Side-chain replacements in a minibinder against an RNA polymerase sigma-70 region 2 protein

The target is an RNA polymerase sigma-70 region 2 domain-containing protein from Micrococcales.

Target sequence: MSTDNEIIERSRESPGAFAEVFDRHARTVHRYAARRLDAGVADDVMSETFLVAFERRTAFDGSANALPWLLGIATNLIKKHAPLEARAWKGNFQC

Starting binder sequence: DEEEQRDRLNLIDSAMKRIKSLPPDKAADILFFVIAMALGLDPEDFERLVHRLAGLAKPFGPDVLEEVRRLLKTDGDGEFYRKVERIIYFFLRR

In silico complex, binder last:
């Protein structure tokens, strides 16, 4: 039974191993996003979280549990999908 | 489960768009990840994914596309993983 650190380390040489990280945590990450965003946006955040995590897998801190790291990435992505009010705020006031 | 299939396909679609904008070595990493995700797909969805992968091989020349087609049509290998590994090695040699 491999820890998340062991899987992520293996994924450096065998990128397909990262699919197991998705299988373990996708439901939790999706639920986390769905509590904060509309369903369609939550689907996108779930997918983006795992792609960003994959691209940054060499920067993983070595924890036995990757979930806090994944939720941290998801939180940043949720902020980028900030309400239209924030984006419209800048657009409306300038030019 | 249908939700798992949808989540898997959604990630694969996002990854395929990302591959188009990456240098070959990074694209090969994501391609290998995509193929591993595809192992959980129904056979019909897997075949559609493989055809899209053949389209992504066009930037590497017609020889890459022909090799992908041969691997997909060959019934003599016996193992899916060996075909996938050969495709990845072909990309990495570039």
């Amino acid at each position: 039974m491999s820890t998340d650190n062991e899987i992520i380390e293996r994924s450096r040489e065998s990128p397909g191993a990262f699919a197991e990280v998705f299988d373990r945590h996708a439901r939790t990450v999706h639920r986390y996003a769905a509590r904060r965003l509309d369903a369609g946006v939550a689907d996108d955040v779930m997918s983006e979280t795992f792609l960003v995590a994959f691209e940054r897998r060499t920067a993983f801190d070595g924890s036995a549990n990757a979930l806090p790291w994944l939720l941290g990435i998801a939180t940043n992505l949720i902020k980028k999908h900030a309400p239209l009010e924030a984006r419209a705020w800048k657009g409306n006031f300038q030019c | 489960d249908e939700e798992e299939q949808r989540d898997r396909l959604n990630l694969i679609d996002s990854a395929m768009k990302r591959i188009k904008s990456l240098p070959p070595d990074k694209a090969a990493d994501i391609l290998f990840f995509v193929i591993a995700m595809a192992l959980g797909l129904d056979p019909e969805d897997f075949e559609r994914l493989v055809h899209r992968l053949a389209g992504l091989a066009k930037p590497f020349g017609p020889d890459v596309l022909e090799e992908v087609r041969r691997l997909l049509k060959t019934d003599g290998d016996g193992e899916f993983y060996r075909k996938v590994e050969r495709i990845i090695y072909f990309f990495l040699r570039r």

All structures and effects described here are computational predictions, evaluated at the binding interface rather than measured.

Step 1. Adding R8K/L11R/M37E to the starting binder should make binding much weaker. In the template (the best design so far), L11 on helix 1 rests against target F22, S47 and L51, M37 on helix 2 covers target A19 and F22, and R8 pairs with target D23. The variant cannot be placed reliably, probably because two charges enter a largely nonpolar patch.

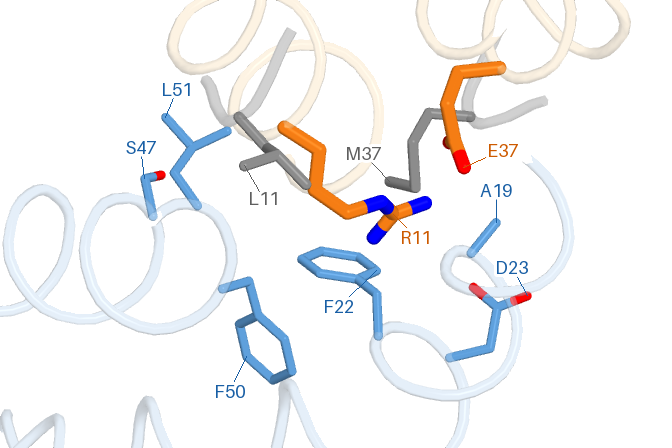
L11R/M37E overlaid on the template pose near target F22 and L51, with old side chains gray, new ones orange and target residues blue. Here and below, any dashes link polar atoms that lie close in one sampled model; the text follows the consensus of the predictions, so the two can differ.

Step 2. Predicted affinity for N10Y/R18M/F33D is severely compromised. Binder F33 lies against target F18, A19 and F54, where a carboxylate would be poorly solvated. M18 also cannot keep the salt bridge to target E55. Either change may explain why no dependable complex emerges.

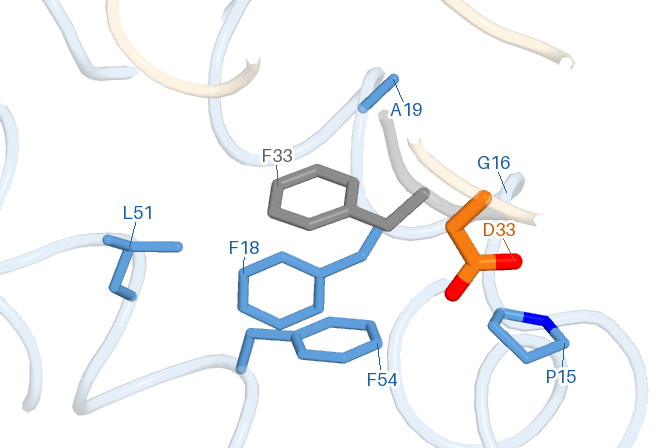
F33D overlaid on the template pose near target F18, A19 and F54.

Step 3. With D7Y/R8H/F33M, predicted binding is essentially unaffected. Binder Y7 extends beyond target M46 to F22, A26, R27 and H30, hydrogen-bonding to the last. H8 trades the salt bridge with target D23 for a hydrogen bond and touches F22, while M33 retains target F18 and F54 but loses A19. Gains and losses may cancel, and the template is kept.

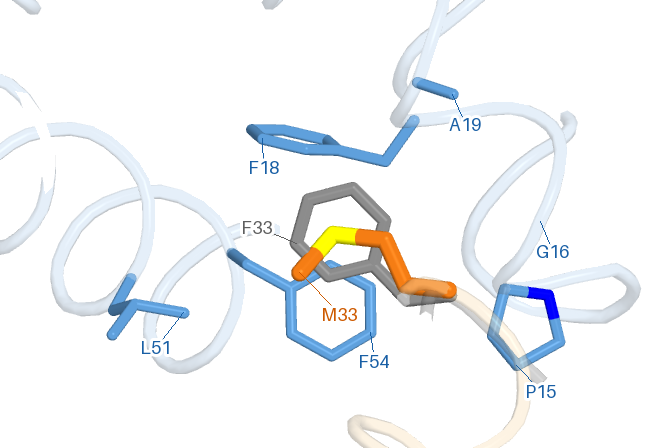
F33M beside target F18, A19 and F54.

Step 4. Modelled binding to the target under R8Q/A15S is greatly impaired, leaving its geometry uncertain. Glutamine cannot form the salt bridge to target D23, and serine puts a hydroxyl where binder A15 meets target L51. These modest changes do not fully explain so large a loss.

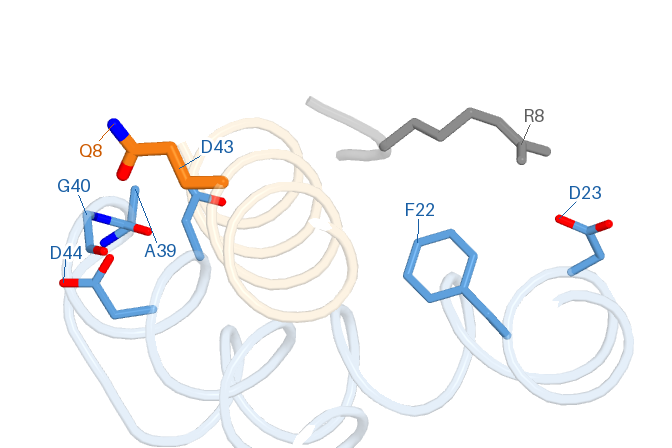
R8Q overlaid on the template pose near target F22 and D23.

Step 5. For the R6S/R8L/F33Y variant, expected affinity relative to the template falls steeply. The binder gives up the arginines that pair with target D43 and D23, and adds a hydroxyl to the ring facing target F18, A19 and F54. No trustworthy placement remains to separate these costs.

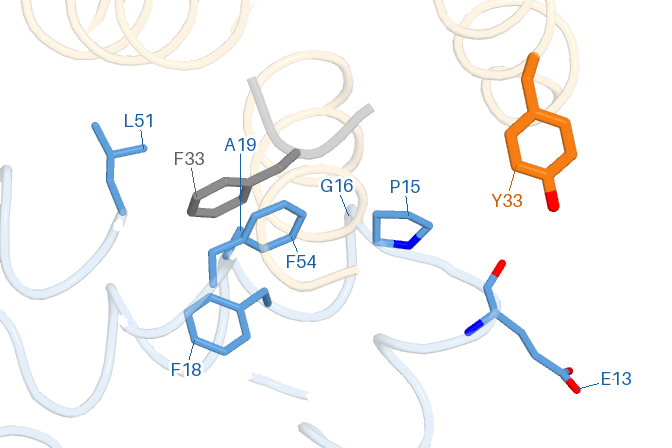
F33Y overlaid on the template pose near target F18, A19 and F54.

Step 6. Adding N10D/S14T/R18F should make binding far weaker. Binder N10 and S14 only graze the target, but an aspartate at 10 would lie near target D43, and phenylalanine at 18 offers target E55 no polar partner. Repulsion and the lost salt bridge could both contribute to the unresolved binding mode.

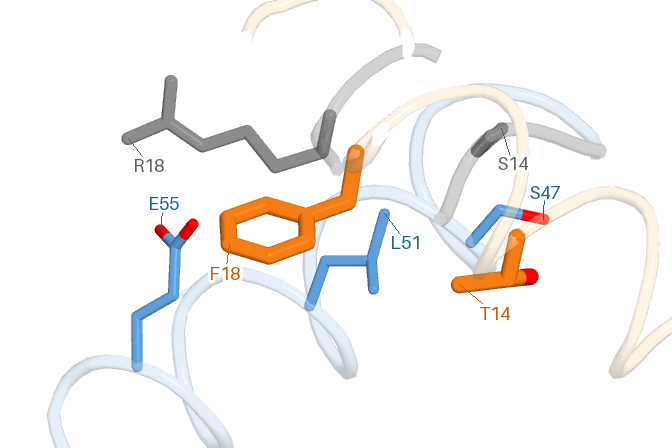
R18F/S14T overlaid on the template pose near target S47, L51 and E55.

Step 7. Predicted affinity for R18H/F33R is heavily compromised, and the complex is poorly defined. As in step 2, binder position 33 presents a charge to target F18 and F54, now of the opposite sign, which suggests a need for nonpolar character. The shorter H18 may also fail to reach target E55.

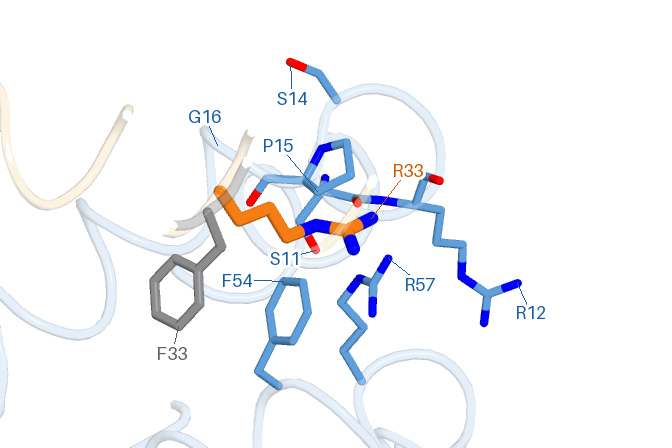
F33R overlaid on the template pose near target P15, F54 and R57.

Step 8. With A15K/M37I, computed binding suffers badly. A long, charged lysine replaces the binder's methyl group against target L51, and branched isoleucine replaces flexible methionine over target A19 and F22. Either could fit poorly, though the model is too uncertain to show it.

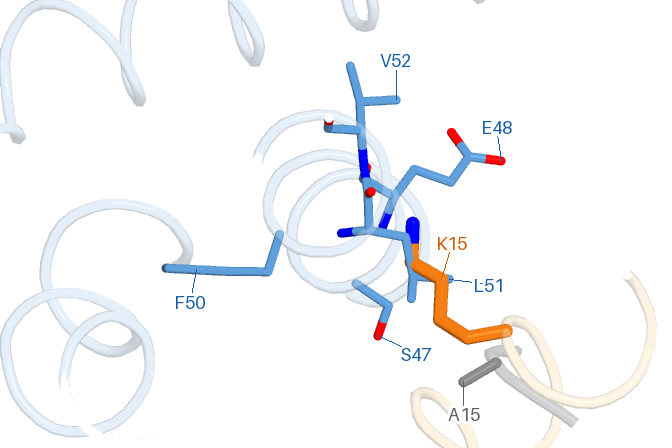
A15K overlaid on the template pose near target E48 and L51.

Step 9. Predicted binding under N10F/M37F is strongly impaired. One new ring faces the polar target residues D43 and S47, and the other must fit the space that binder M37 fills beside target A19 and F22. Crowding is plausible, but no reliable arrangement confirms it.

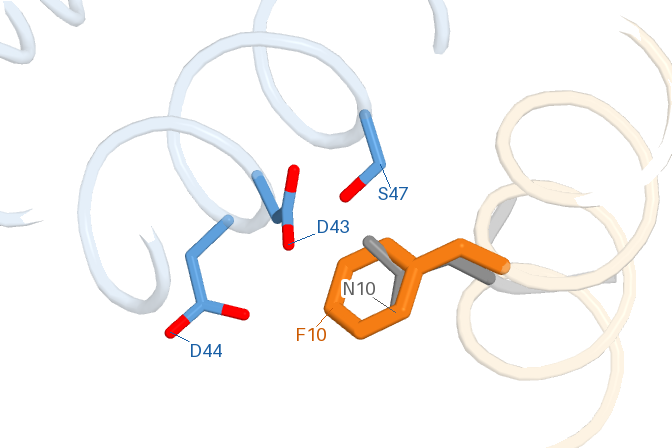
N10F near target D43, D44 and S47.

Step 10. For the R18A/D29W/M37W variant, modelled affinity falls sharply, with no settled orientation. Binder D29 normally touches target P15 and F54 and forms a salt bridge with R57. That bridge and the one to target E55 are both forfeited, while two bulky indoles need room along helix 2.

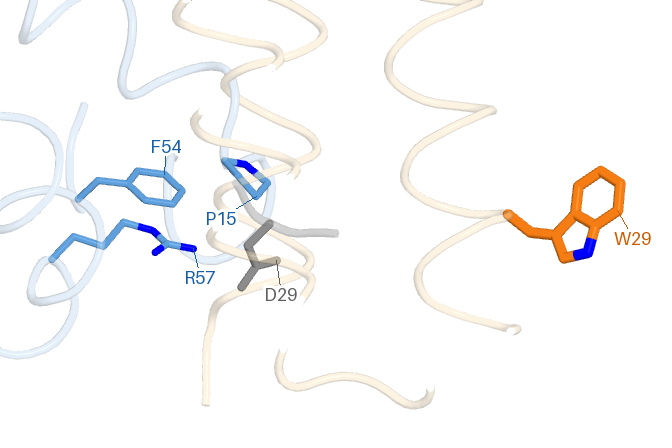
D29W overlaid on the template pose near target P15, F54 and R57.

Step 11. Adding S14F/R18F/F32L should weaken binding greatly. Binder position 14 gains a large ring close to target S47 and L51, and position 18 again loses its charge. Leucine may also cover target S14, P15 and G16 less well than binder F32 does. The new contacts cannot be established.

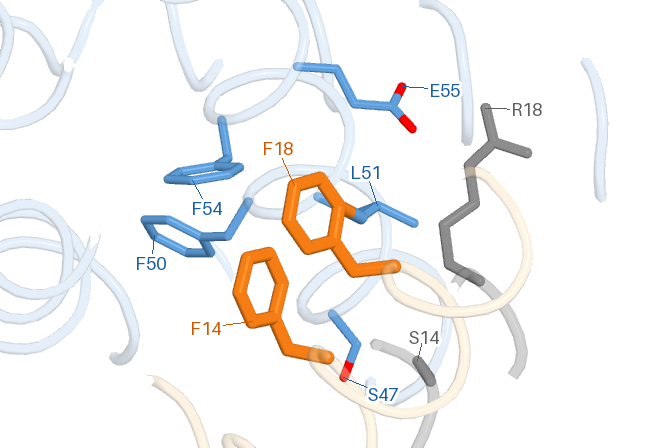
R18F/S14F near target S47, L51 and E55.

Step 12. Expected affinity for R6Q/F32Q/F33H is deeply compromised. Both adjacent phenylalanines on binder helix 2 become polar, which probably weakens its hold on target P15, F18, A19 and F54. The bridge to target D43 is removed too, and the binder finds no convincing position.

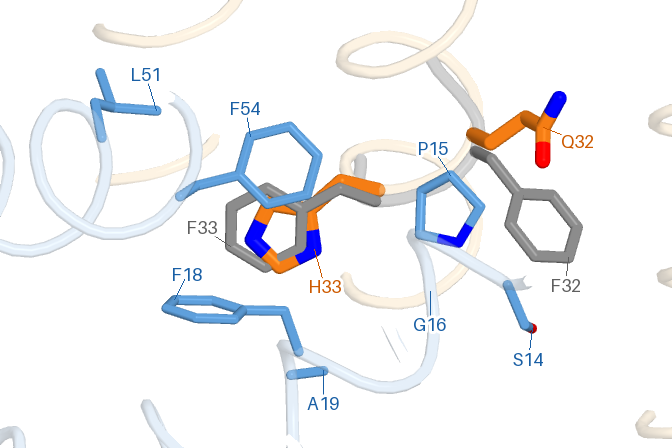
F33H/F32Q near target P15, G16, F18 and F54.

Step 13. With N10A/D29Y, predicted binding suffers heavily and the docking is unreliable. Binder N10 makes only slight contact in the template, so losing the salt bridge from D29 to target R57 is the more obvious explanation, though it is not tested alone.

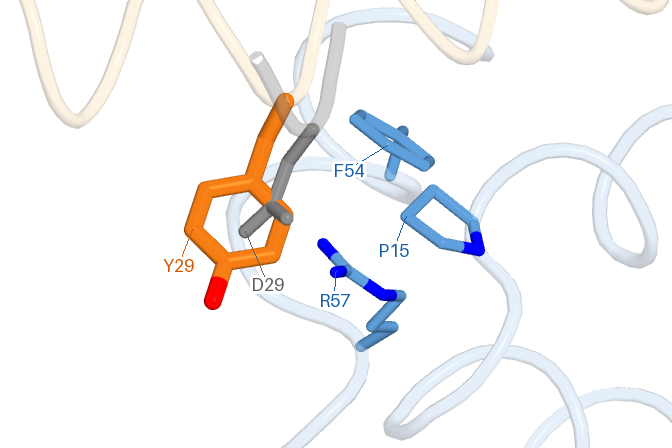
D29Y near target P15, F54 and R57.

Step 14. Modelled binding under D7L/R8K is improved. Where binder D7 meets only target M46, leucine also reaches A26, R27 and H30, plausibly burying more nonpolar surface. K8 lies against target F22 without arginine's bridge to D23, although later models restore that bridge. Binder N10 also settles against target D43. Both replacements enter the template.

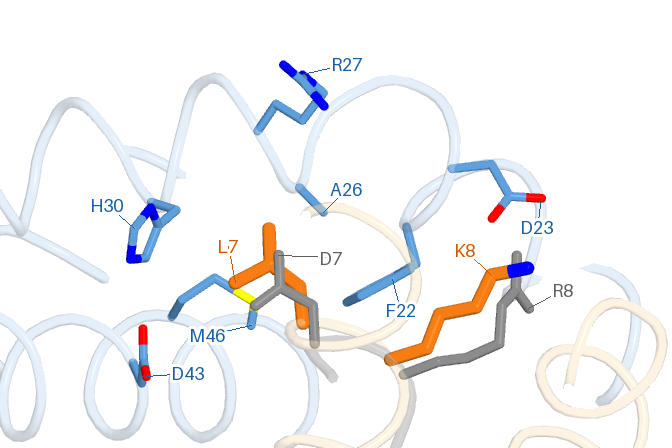
D7L/R8K beside target F22, D23, A26, R27, H30 and M46.

Step 15. For the L11F/R18Y/I30L variant, predicted affinity rises above that of the new template. Binder F11 keeps leucine's contacts with target F22, S47 and L51 and adds F50. Y18 stays against target L51 and E55, exchanging the salt bridge for a hydrogen bond, and L30 touches target L51 as well as F54. Fuller coverage of the hydrophobic patch probably underlies the joint gain, and all three are carried forward.

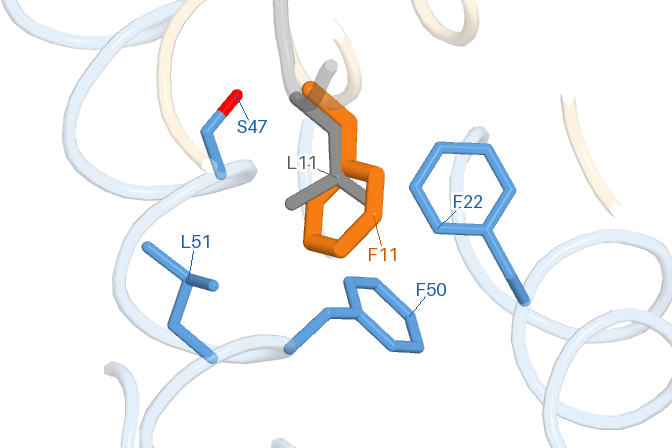
L11F beside target F22, S47, F50 and L51.

Step 16. Adding Y18R/A36V should make binding weaker. Binder R18 regains the salt bridge to target E55 but lacks tyrosine's contact with L51. V36 meets only target G16, as alanine does, so its bulk adds no new partner. Either may be responsible, and the template stands.

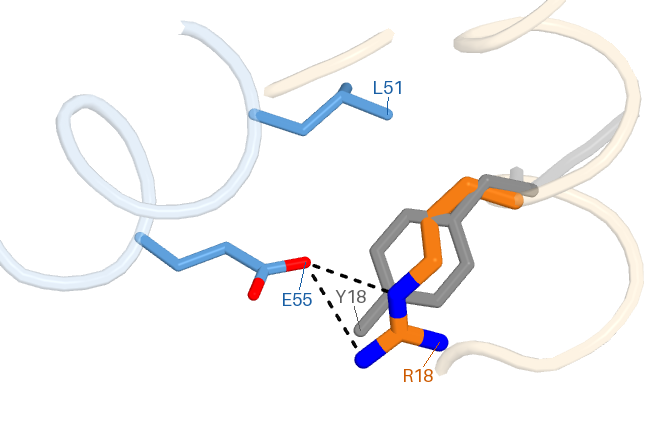
Y18R beside target L51 and E55.

Step 17. Computed affinity for K8F/S14P/A15W is severely compromised. The binder loses the bridge from K8 to target D23, proline may distort helix 1, and tryptophan probably crowds target L51. The variant has no well-supported binding mode and is set aside.

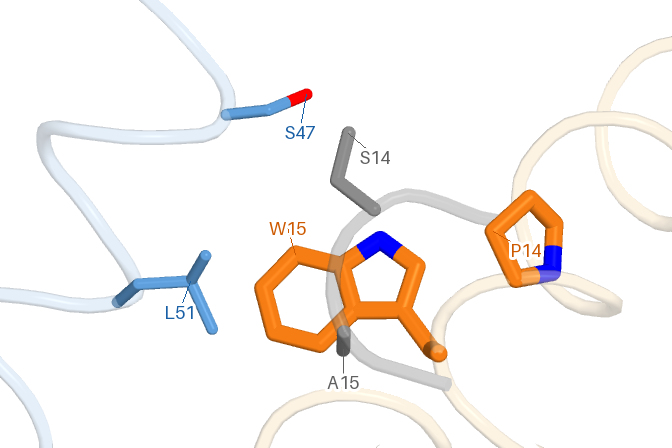
A15W/S14P overlaid on the template pose near target S47 and L51.

The best design is that of step 15, carrying D7L/R8K/L11F/R18Y/I30L. It has a confidently modelled interface and is predicted to bind far better than the start.

Final binder sequence: DEEEQRLKLNFIDSAMKYIKSLPPDKAADLLFFVIAMALGLDPEDFERLVHRLAGLAKPFGPDVLEEVRRLLKTDGDGEFYRKVERIIYFFLRR

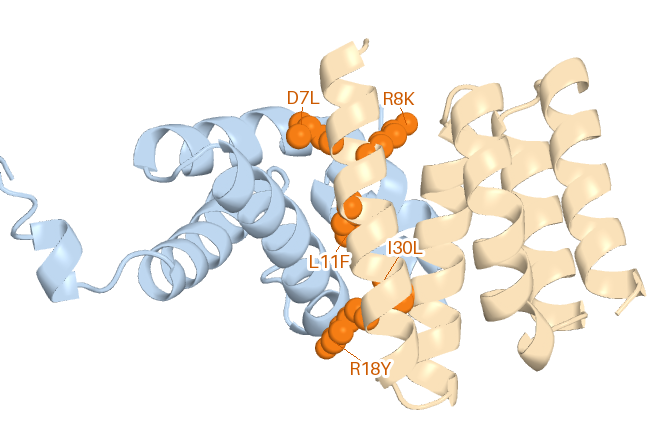
The final complex, with the target pale blue, the binder pale orange and side chains that differ from the start as orange spheres.

The predictions favor nonpolar coverage of the target surface formed by F18, A19, F22, F50, L51 and F54, supplied by binder F11, L30, F33 and M37. Binder L7 extends this coverage to target H30 and M46, while F32 and a small A36 sit over target P15 and G16.

Around this core they favor complementary polar groups: binder R6 and K8 opposite target D43 and D23, D29 opposite target R57, and N10 hydrogen-bonding to target S47 and the D43 backbone. At binder position 18, tyrosine serves both target L51 and E55.

The changes to avoid appear to be charges at binder positions 11, 33 and 37, polar groups at 32 and 33, bulk at 14 and 15, and aromatic rings at 10, 29 and 37. Every step combines replacements, so these preferences for individual positions remain inferences.